Side-chain chemistry of a minibinder against a putative pre-16S rRNA nuclease

A surface that mixes nonpolar and charged groups poses a chemical problem: a binder must cover the hydrocarbon without leaving the charges stripped of water and unpaired. The site considered here, on a putative pre-16S rRNA nuclease from Bacillota, is such a surface, formed mainly by helices and a stretch of strand. All structures and binding effects described are computed predictions, not experimental measurements.

The target sequence is MVLLAVDYGDARTGLALCDKGEMLARPAGVIHQLGMDKTVKQVVEFALQNGVEGIVVGLPKNMDGSLGERAEKCQKVARKIAGRLNATSIKVEMFDERSTTISAIQILNEADVRGKKRKDTVDAVAATIILEAYMAWRKRQQPEGEDR

The starting minibinder, 68 residues long, is QNILEEYKEAMNDYQELIDDLKEFIKDAEKDKDSNKKEIKALKKMLKALIKLLKKAERKFKEIKKEQQ

Computed backbone of the complex, before any changes:
Amino acid sequence: MVLLAVDYGDARTGLALCDKGEMLARPAGVIHQLGMDKTVKQVVEFALQNGVEGIVVGLPKNMDGSLGERAEKCQKVARKIAGRLNATSIKVEMFDERSTTISAIQILNEADVRGKKRKDTVDAVAATIILEAYMAWRKRQQPEGEDR
Amino acid sequence: QNILEEYKEAMNDYQELIDDLKEFIKDAEKDKDSNKKEIKALKKMLKALIKLLKKAERKFKEIKKEQQ
């Protein structure tokens, strides 16, 4: 499937896309929008424009598995995206990404990261890592078989 | 060969991000004491991308060999 990963943030949302074969995750841009509904609209428009078949929204749980404020916002984003796409065959899922790399990205997002390029790079890396992890998880759920 | 081109494009994207992260680490290391957490975080991101690049390079070589 062509998959879109969404790493939602208050100021910026990172996007990553994969190919139909789910072999490669690539950065797909950063949305610079304030406001959940505006971000959701842009994600939906991007998904429709790029032939996306599935959307994965990162679920940034705390390391103990509890939900913080950011995780609750991401849940709202996923529901709003699904609501706008309910007339389509596009599936919307959430993916619990509790890795040391994502934790490191959160540290940088909490720090006053200098420069627009640095912020965009961090967001692009985050979205790409989420999508790669999700694609790897999907392969582990499949019976042995290399059909594409 | 669209699949080989897709791998080349992805490897270029990863390399651009890797190069940016290396530059950010070098800049942050000018004041290691003040930027200790930032350096650690950037290095973790760099390691993850290098791993993705190496995986893509291995798969690219496998596909190219199968087509020869």
């Amino acid at each position: 499937m062509v998959l879109l990963a969404v790493d939602y943030g208050d100021a910026r949302t990172g996007l990553a896309l994969c190919d139909k074969g789910e072999m490669l995750a690539r950065p797909a841009g950063v949305i610079h929008q304030l406001g959940m509904d505006k971000t959701v609209k842009q994600v939906v428009e991007f998904a429709l424009q790029n032939g996306v078949e599935g959307i994965v929204v990162g679920l940034p749980k705390n390391m103990d598995g509890s939900l913080g404020e950011r995780a609750e916002k991401c849940q709202k984003v996923a529901r709003k995206i699904a609501g706008r796409l309910n007339a389509t065959s596009i599936k919307v899922e959430m993916f619990d990404e509790r890795s040391t790399t994502i934790s490191a990205i959160q540290i940088l997002n909490e720090a006053d990261v200098r420069g627009k390029k640095r912020k965009d790079t961090v967001d692009a890396v985050a979205a790409t890592i989420i999508l790669e992890a999700y694609m790897a998880w999907r392969k582990r759920q499949q019976p042995e078989g290399e059909d594409r | 060969q669209n699949i080989l081109e897709e791998y080349k494009e992805a490897m270029n994207d990863y390399q651009e991000l890797i190069d940016d992260l290396k530059e950010f680490i070098k800049d942050a290391e000018k004041d290691k004491d003040s930027n200790k957490k930032e350096i650690k975080a950037l290095k973790k991101m760099l390691k993850a991308l290098i791993k993705l690049l190496k995986k893509a390079e291995r798969k690219f070589k496998e596909i190219k060999k199968e087509q020869q």

The binder meets the target with two helices. Each round alters the binder and compares the result with the parent, the best design so far, which stays in place unless a successor is named.

Round 1 changes glutamate 9 to aspartate and leucine 21 to arginine, both in the first helix. Glu9 forms a salt bridge with target Arg26, while Leu21 grazes target Thr121 and Val125. Computed binding goes down sharply. No reliable bound arrangement emerges, so contacts cannot explain the result, although a charge beside nonpolar surface is a plausible liability.

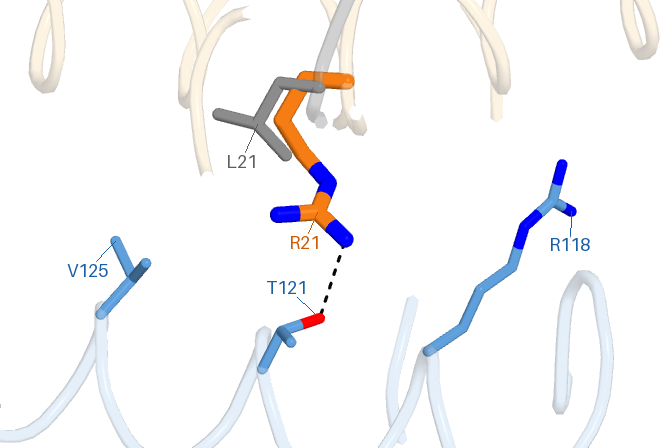
Leucine 21 to arginine near target Arg118, Thr121 and Val125, with the old side chain gray, the new one orange and target residues blue. These views use one predicted model apiece and draw its polar contacts as dashes; the text goes by what most predictions agree on, which may be fewer bonds.

Round 2 changes glutamate 9 to threonine and phenylalanine 24 to tyrosine. Phe24, further along the first helix, rests against target Arg118 and Thr121. The pair is predicted to be tolerated, without gain. Thr9 gives up the salt bridge, and Tyr24 lies against target Val113 and Arg118, suggesting that the bridge is dispensable and that position 24 has room for a hydroxyl.

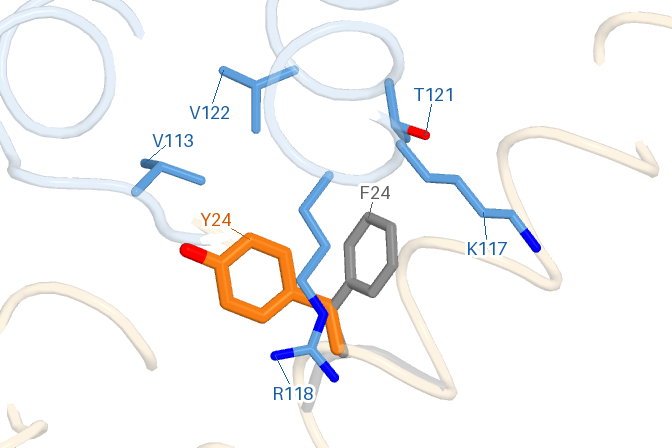
Phenylalanine 24 to tyrosine among target Val113, Arg118, Thr121 and Val122.

In round 3, the changes are glutamate 6 to valine and alanine 41 to tryptophan. Glu6 lies near the like charge of target Asp19, and Ala41, in the second helix, touches target Ala104 and Leu108. Computed binding holds steady. Val6 brushes target Leu24, and Trp41 extends its contacts to target Thr101. Removing a repulsion and adding bulk apparently achieve little together.

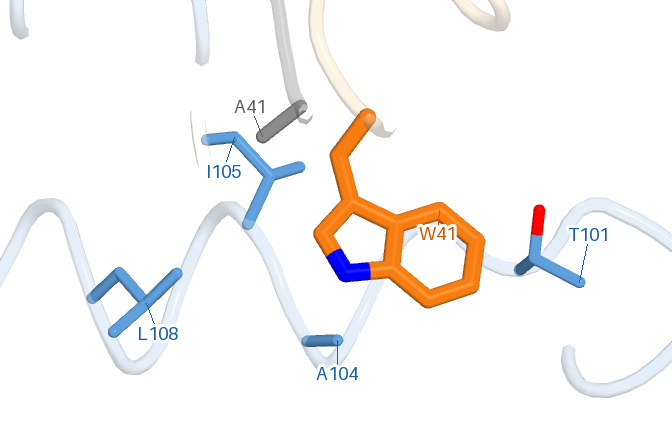
Alanine 41 to tryptophan beside target Thr101, Ala104, Ile105 and Leu108.

Round 4 changes leucine 17 to methionine and lysine 59 to tyrosine. Leu17, in the first helix, touches target Val125, whereas Lys59, late in the second, has no lasting partner. Computed binding goes up, and this design becomes the parent. Met17 reaches target Pro27 and Ala124 as well as Val125, Tyr59 covers target Met23 and Leu24, and binder Lys55 gains a hydrogen bond to the target Met23 backbone. The flexible chain and the ring both cover nonpolar surface, so either could be responsible.

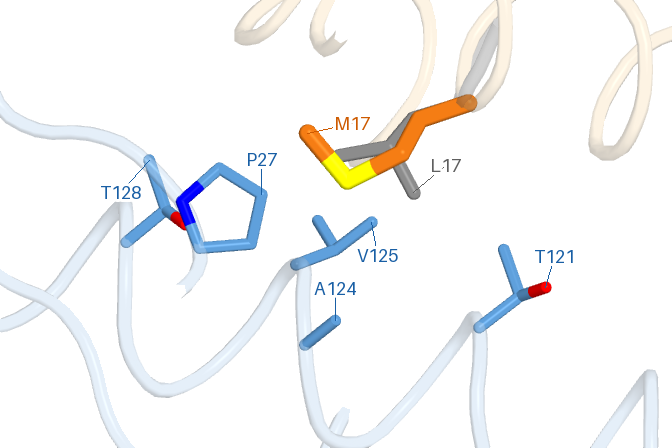
Leucine 17 to methionine among target Pro27, Thr121, Ala124, Val125 and Thr128.

Round 5 changes tyrosine 14 to tryptophan and lysine 44 to arginine. Tyr14 sits against target Ala25 and hydrogen-bonds to its backbone, while Lys44 skims target Thr100, Thr101 and Ala104. The combination is predicted to be severely damaging. Trp14 retains the hydrogen bond but now meets target Leu24, Thr128 and Glu132, and Arg44 lies on target Thr100 and Ala104. Binder Lys55 loses its backbone bond and Tyr59 leaves target Leu24, perhaps because the larger ring disturbs the fit along the strand.

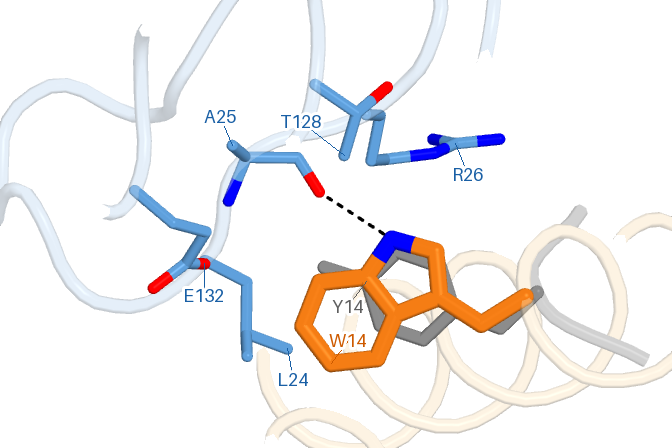
Tyrosine 14 to tryptophan near target Leu24, Ala25, Arg26, Thr128 and Glu132.

Round 6 changes aspartate 27 to proline and glutamate 38 to leucine. Asp27 has no stable contact in this parent, but Glu38 touches target Leu108 and forms salt bridges with target Arg114 and Arg118. Computed binding goes down. Pro27 and Leu38 in the binder only graze target Arg114 and Leu108, respectively. The lost charge pairs may matter, as may placing proline, which lacks a backbone amide hydrogen, in a helix.

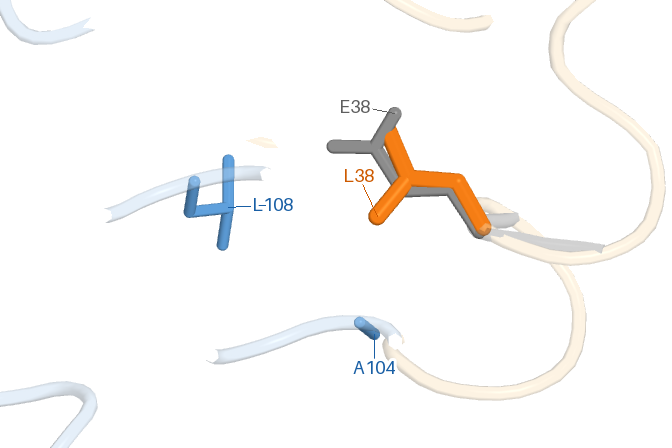
Glutamate 38 to leucine near target Ala104 and Leu108, with the old binder laid onto the new pose.

Round 7 brings alanine 10 to isoleucine and aspartate 20 to valine, both in the first helix. Ala10 touches target Arg26, and Asp20 makes a salt bridge to target Lys117 and a hydrogen bond to target Thr121. These changes are predicted to be advantageous and pass into a new parent. Ile10 spans target Leu24 and Arg26, while Val20 lies against target Lys117, Arg118 and Thr121. Lysine and arginine have long hydrocarbon stems, and packing against these may repay more than an exposed charge pair does.

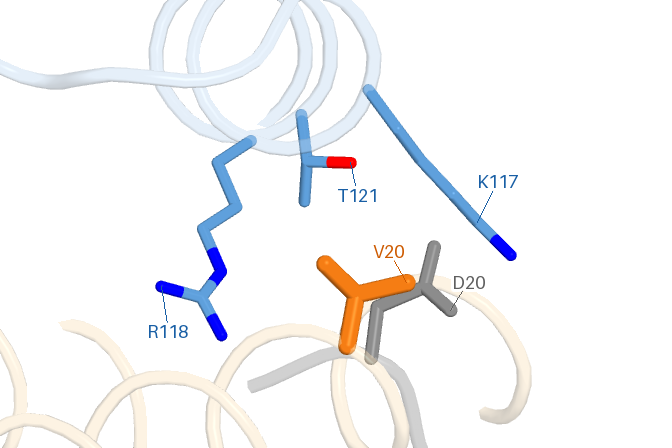
Aspartate 20 to valine beside target Lys117, Arg118 and Thr121.

Round 8 changes phenylalanine 24 to methionine and lysine 44 to isoleucine. In this parent, Phe24 touches target Val113 and Arg118, and Lys44 touches target Thr100 and Ala104. Computed binding goes up, so both changes are carried forward. Met24 additionally reaches target Val122, and Ile44 adds target Thr101. Methionine may follow the surface better than a rigid ring, and isoleucine suits the methyl groups of threonine and alanine, but their contributions cannot be separated.

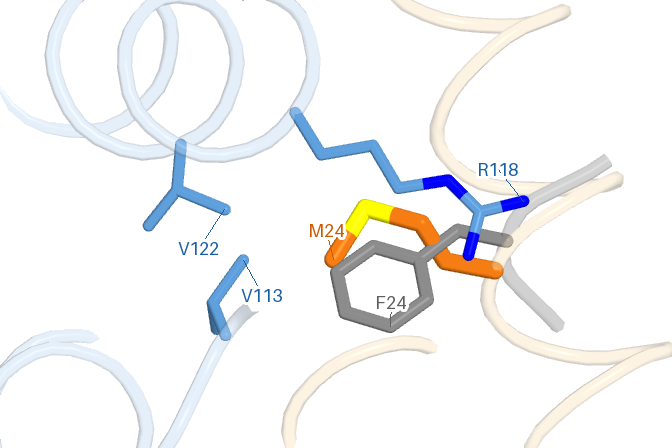
Phenylalanine 24 to methionine near target Val113, Arg118 and Val122.

Round 9 changes isoleucine 3 to leucine and glutamate 38 to valine. Ile3 now has no consistent partner, and Glu38, its salt bridges gone in this parent, only brushes target Leu108. The pair is predicted to be tolerated. Leu3 remains out of contact and Val38 just reaches target Leu108 and Ala111, so both positions appear peripheral here.

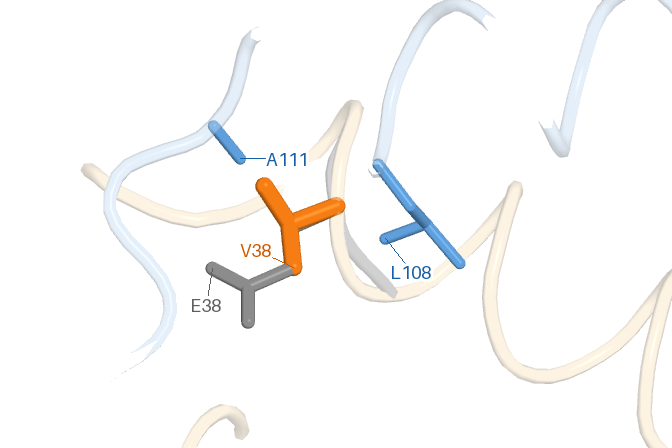
Glutamate 38 to valine beside target Leu108 and Ala111.

In round 10, the changes are methionine 17 to alanine and leucine 52 to phenylalanine. Met17 contacts target Pro27, Thr121, Ala124 and Val125, while Leu52, in the second helix, rests on target Glu132. Computed binding is essentially unchanged. Ala17 keeps only faint contact with target Thr121 and Val125, whereas Phe52 spreads over target Thr128, Ile129 and Glu132. A gain on one helix may offset a loss on the other.

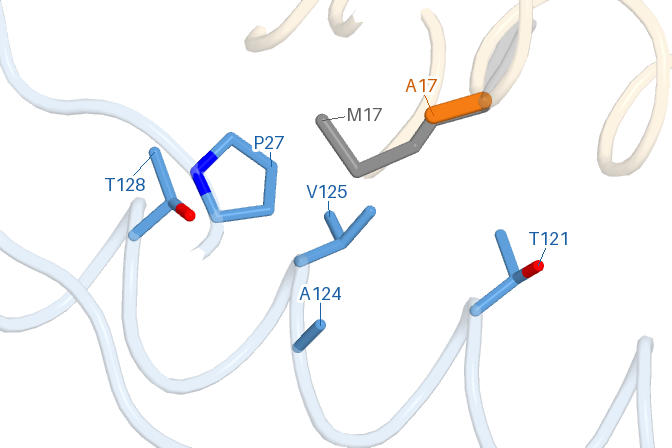
Methionine 17 to alanine among target Pro27, Thr121, Ala124, Val125 and Thr128.

Round 11 changes tyrosine 14 to phenylalanine and lysine 55 to tyrosine. Tyr14 bonds to the target Ala25 backbone. Lys55 bonds to the target Met23 backbone, touches target Leu24 and pairs with target Glu132. The result is predicted to be damaging. Phe14 lies on target Leu24 and Pro27 with no hydroxyl to offer, and Tyr55 only skims target Leu24. The likely cost is the loss of polar anchors at both positions.

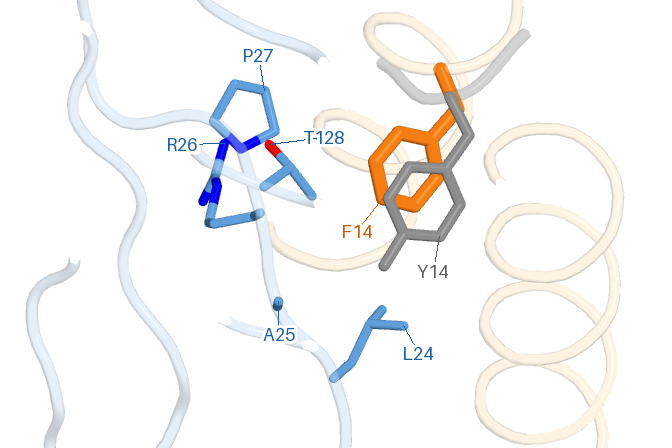
Tyrosine 14 to phenylalanine near target Leu24, Ala25, Arg26, Pro27 and Thr128.

Round 12 changes glutamate 9 to threonine and alanine 56 to proline. Glu9 pairs with target Arg26, and Ala56, in the second helix, touches target Leu24. Computed binding goes down. Thr9 scarcely reaches the arginine, Pro56 keeps the leucine contact, and binder Ala48 loses target Ile129. Since Thr9 is tolerated in round 2, distortion of the helix by proline is the likelier cause.

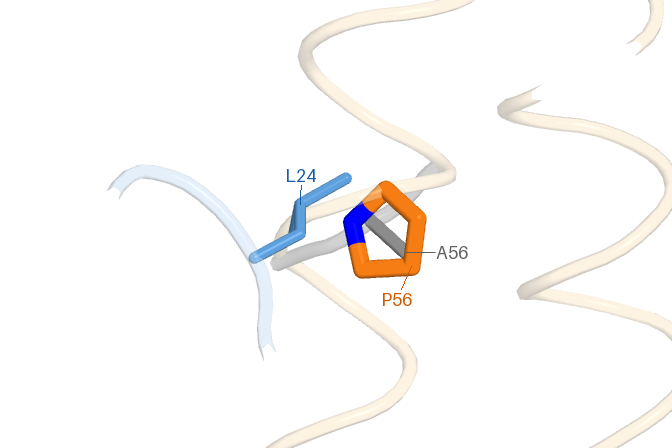
Alanine 56 to proline beside target Leu24.

Round 13 changes methionine 17 to glutamine and glutamate 62 to isoleucine. Met17 lies between target Pro27 and the helix bearing target Val125, while Glu62 has no regular contact. The pair is predicted to be damaging. Gln17 retains target Thr121 and Val125 but loses Pro27 and Ala124, and Ile62 finds no partner. Given that alanine is tolerated alongside Phe52, the trouble may be a polar amide in nonpolar surroundings more than the lost contacts.

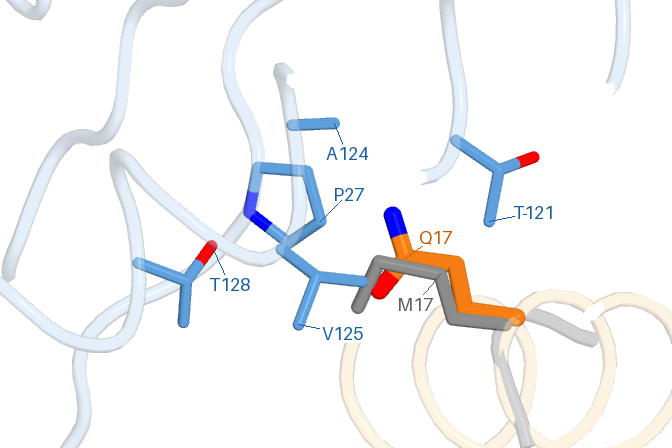
Methionine 17 to glutamine among target Pro27, Thr121, Ala124, Val125 and Thr128.

Round 14 changes glutamate 9 to aspartate and glutamate 23 to glutamine. These first-helix residues form salt bridges with target Arg26 and Arg118, respectively. Computed binding stays about level. Each replacement only grazes its arginine, so neither bridge seems essential. This also points to Arg21 as the likelier source of the predicted damage in round 1.

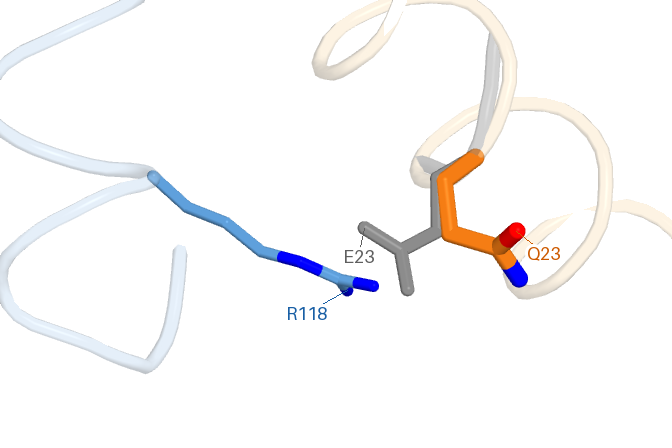
Glutamate 23 to glutamine beside target Arg118.

Round 15 combines tyrosine 14 to phenylalanine with alanine 41 to valine. Tyr14 holds the target Ala25 backbone, and Ala41 touches target Ala104, Ile107 and Leu108. Computed binding goes down. Val41 adds target Ile105, while Phe14 lies on target Leu24, Arg26 and Pro27 without the hydrogen bond. As in round 11, binder Glu9, Asp13 and Met17 lose contacts, which implicates the missing hydroxyl, particularly since even tryptophan is tolerated at position 41 in an earlier parent.

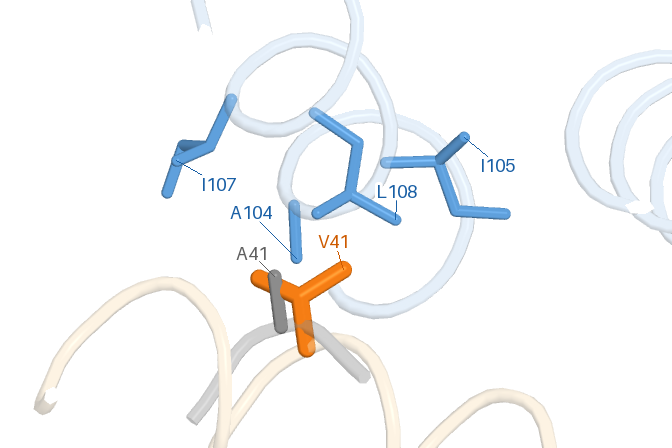
Alanine 41 to valine among target Ala104, Ile105, Ile107 and Leu108.

Round 16 changes methionine 24 to isoleucine and leucine 42 to valine. Met24 touches target Val113, Arg118 and Val122, and Leu42, in the second helix, touches target Leu108. Both are predicted to be tolerated together. Ile24 keeps only the arginine contact and Val42 still meets target Leu108, suggesting some latitude in nonpolar shape at these positions.

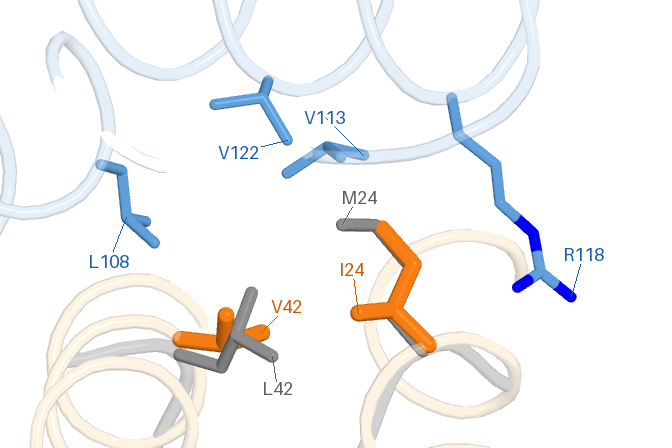
Methionine 24 to isoleucine and leucine 42 to valine near target Leu108, Val113, Arg118 and Val122.

In round 17, the changes are alanine 56 to leucine and glutamate 62 to tyrosine. Ala56 sits against target Leu24, and Glu62 has no settled partner. The combination is predicted to be damaging. Leu56 still meets target Leu24 and Tyr62 gains no contact, but binder Lys55 loses its backbone bond and Ala48 leaves target Ile129. The larger residue at position 56 may push the second helix away.

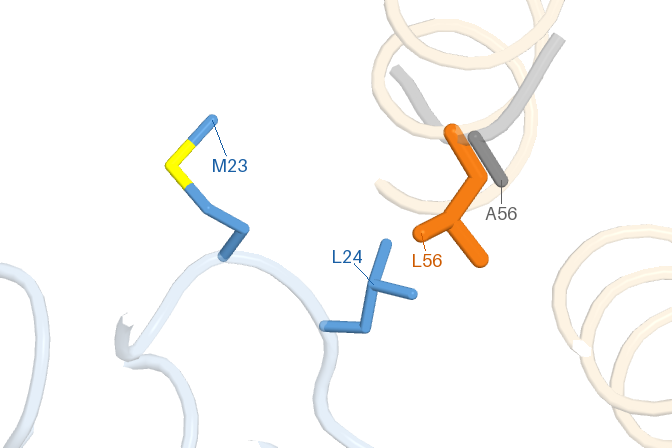
Alanine 56 to leucine beside target Met23 and Leu24.

Round 18 changes glutamate 6 to asparagine and tyrosine 14 to tryptophan. Glu6 just brushes target Arg26, while Tyr14 bonds to the target Ala25 backbone. Computed binding goes down steeply. Asn6 has no stable contact, and Trp14 lies on target Thr128 without the hydrogen bond. Tryptophan accompanies a large predicted loss both here and in round 5, where the bond survives, so its size or shape is probably at fault.

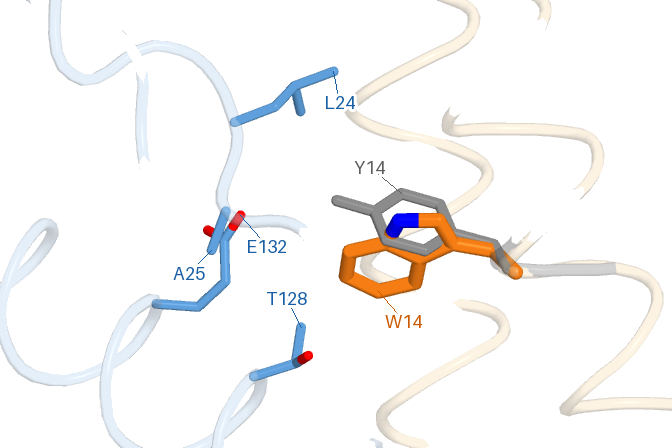
Tyrosine 14 to tryptophan near target Leu24, Ala25, Thr128 and Glu132.

Round 19 changes valine 20 to aspartate and tyrosine 59 to valine. Val20 touches target Arg118 and Thr121, and Tyr59 covers target Met23 and Leu24. The pair is predicted to be damaging. Asp20 recovers its salt bridge to target Lys117 and its hydrogen bond to target Thr121, while Val59 reaches only target Met23. The restored polar bonds apparently do not make up for the nonpolar packing surrendered.

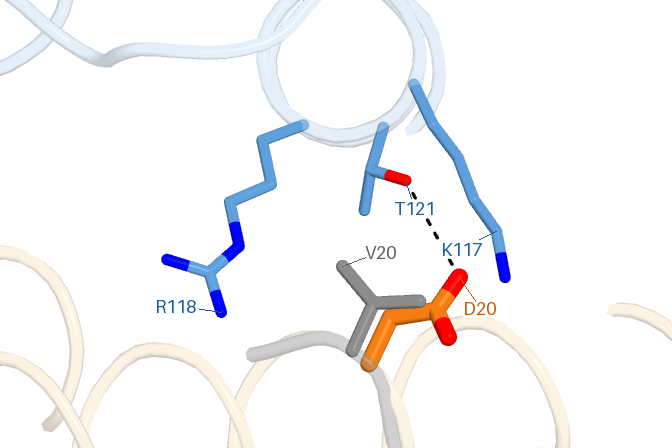
Valine 20 to aspartate beside target Lys117, Arg118 and Thr121.

The best design overall is the parent established in round 8. It carries Ile10, Met17, Val20, Met24, Ile44 and Tyr59, has a confidently modelled interface, and is predicted to bind far better than the starting design.

Its sequence is QNILEEYKEIMNDYQEMIDVLKEMIKDAEKDKDSNKKEIKALKIMLKALIKLLKKAERYFKEIKKEQQ

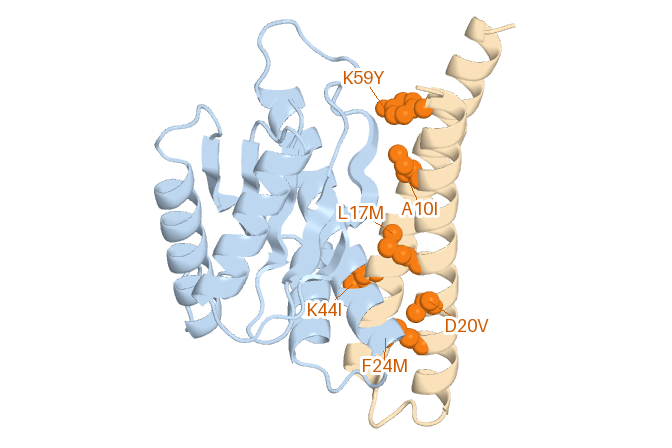
The whole final complex, with the target pale blue, the binder pale orange and side chains that differ from the start as orange spheres.

The predictions favor broad nonpolar coverage held by a few well-placed polar bonds, although every change comes paired and individual roles remain inferences. Along the target strand, they favor binder Tyr14 bonded to the Ala25 backbone, Lys55 bridging the Met23 backbone and Glu132, Ile10 and Tyr59 covering Leu24, and a small alanine at position 56. Against the target helices, they favor nonpolar side chains at binder positions 17, 20, 24 and 44, supported by the packing of Ala41, Leu42, Met45, Ala48, Leu49 and Leu52.

The salt bridges from binder Glu9 and Glu23 appear optional, and the one from Asp13 to target Arg26 persists in the final design but is untested. The predictions argue against tryptophan or phenylalanine at binder position 14, a polar amide at 17, a return to aspartate at 20, arginine at 21, extra bulk at 56, and proline within either helix.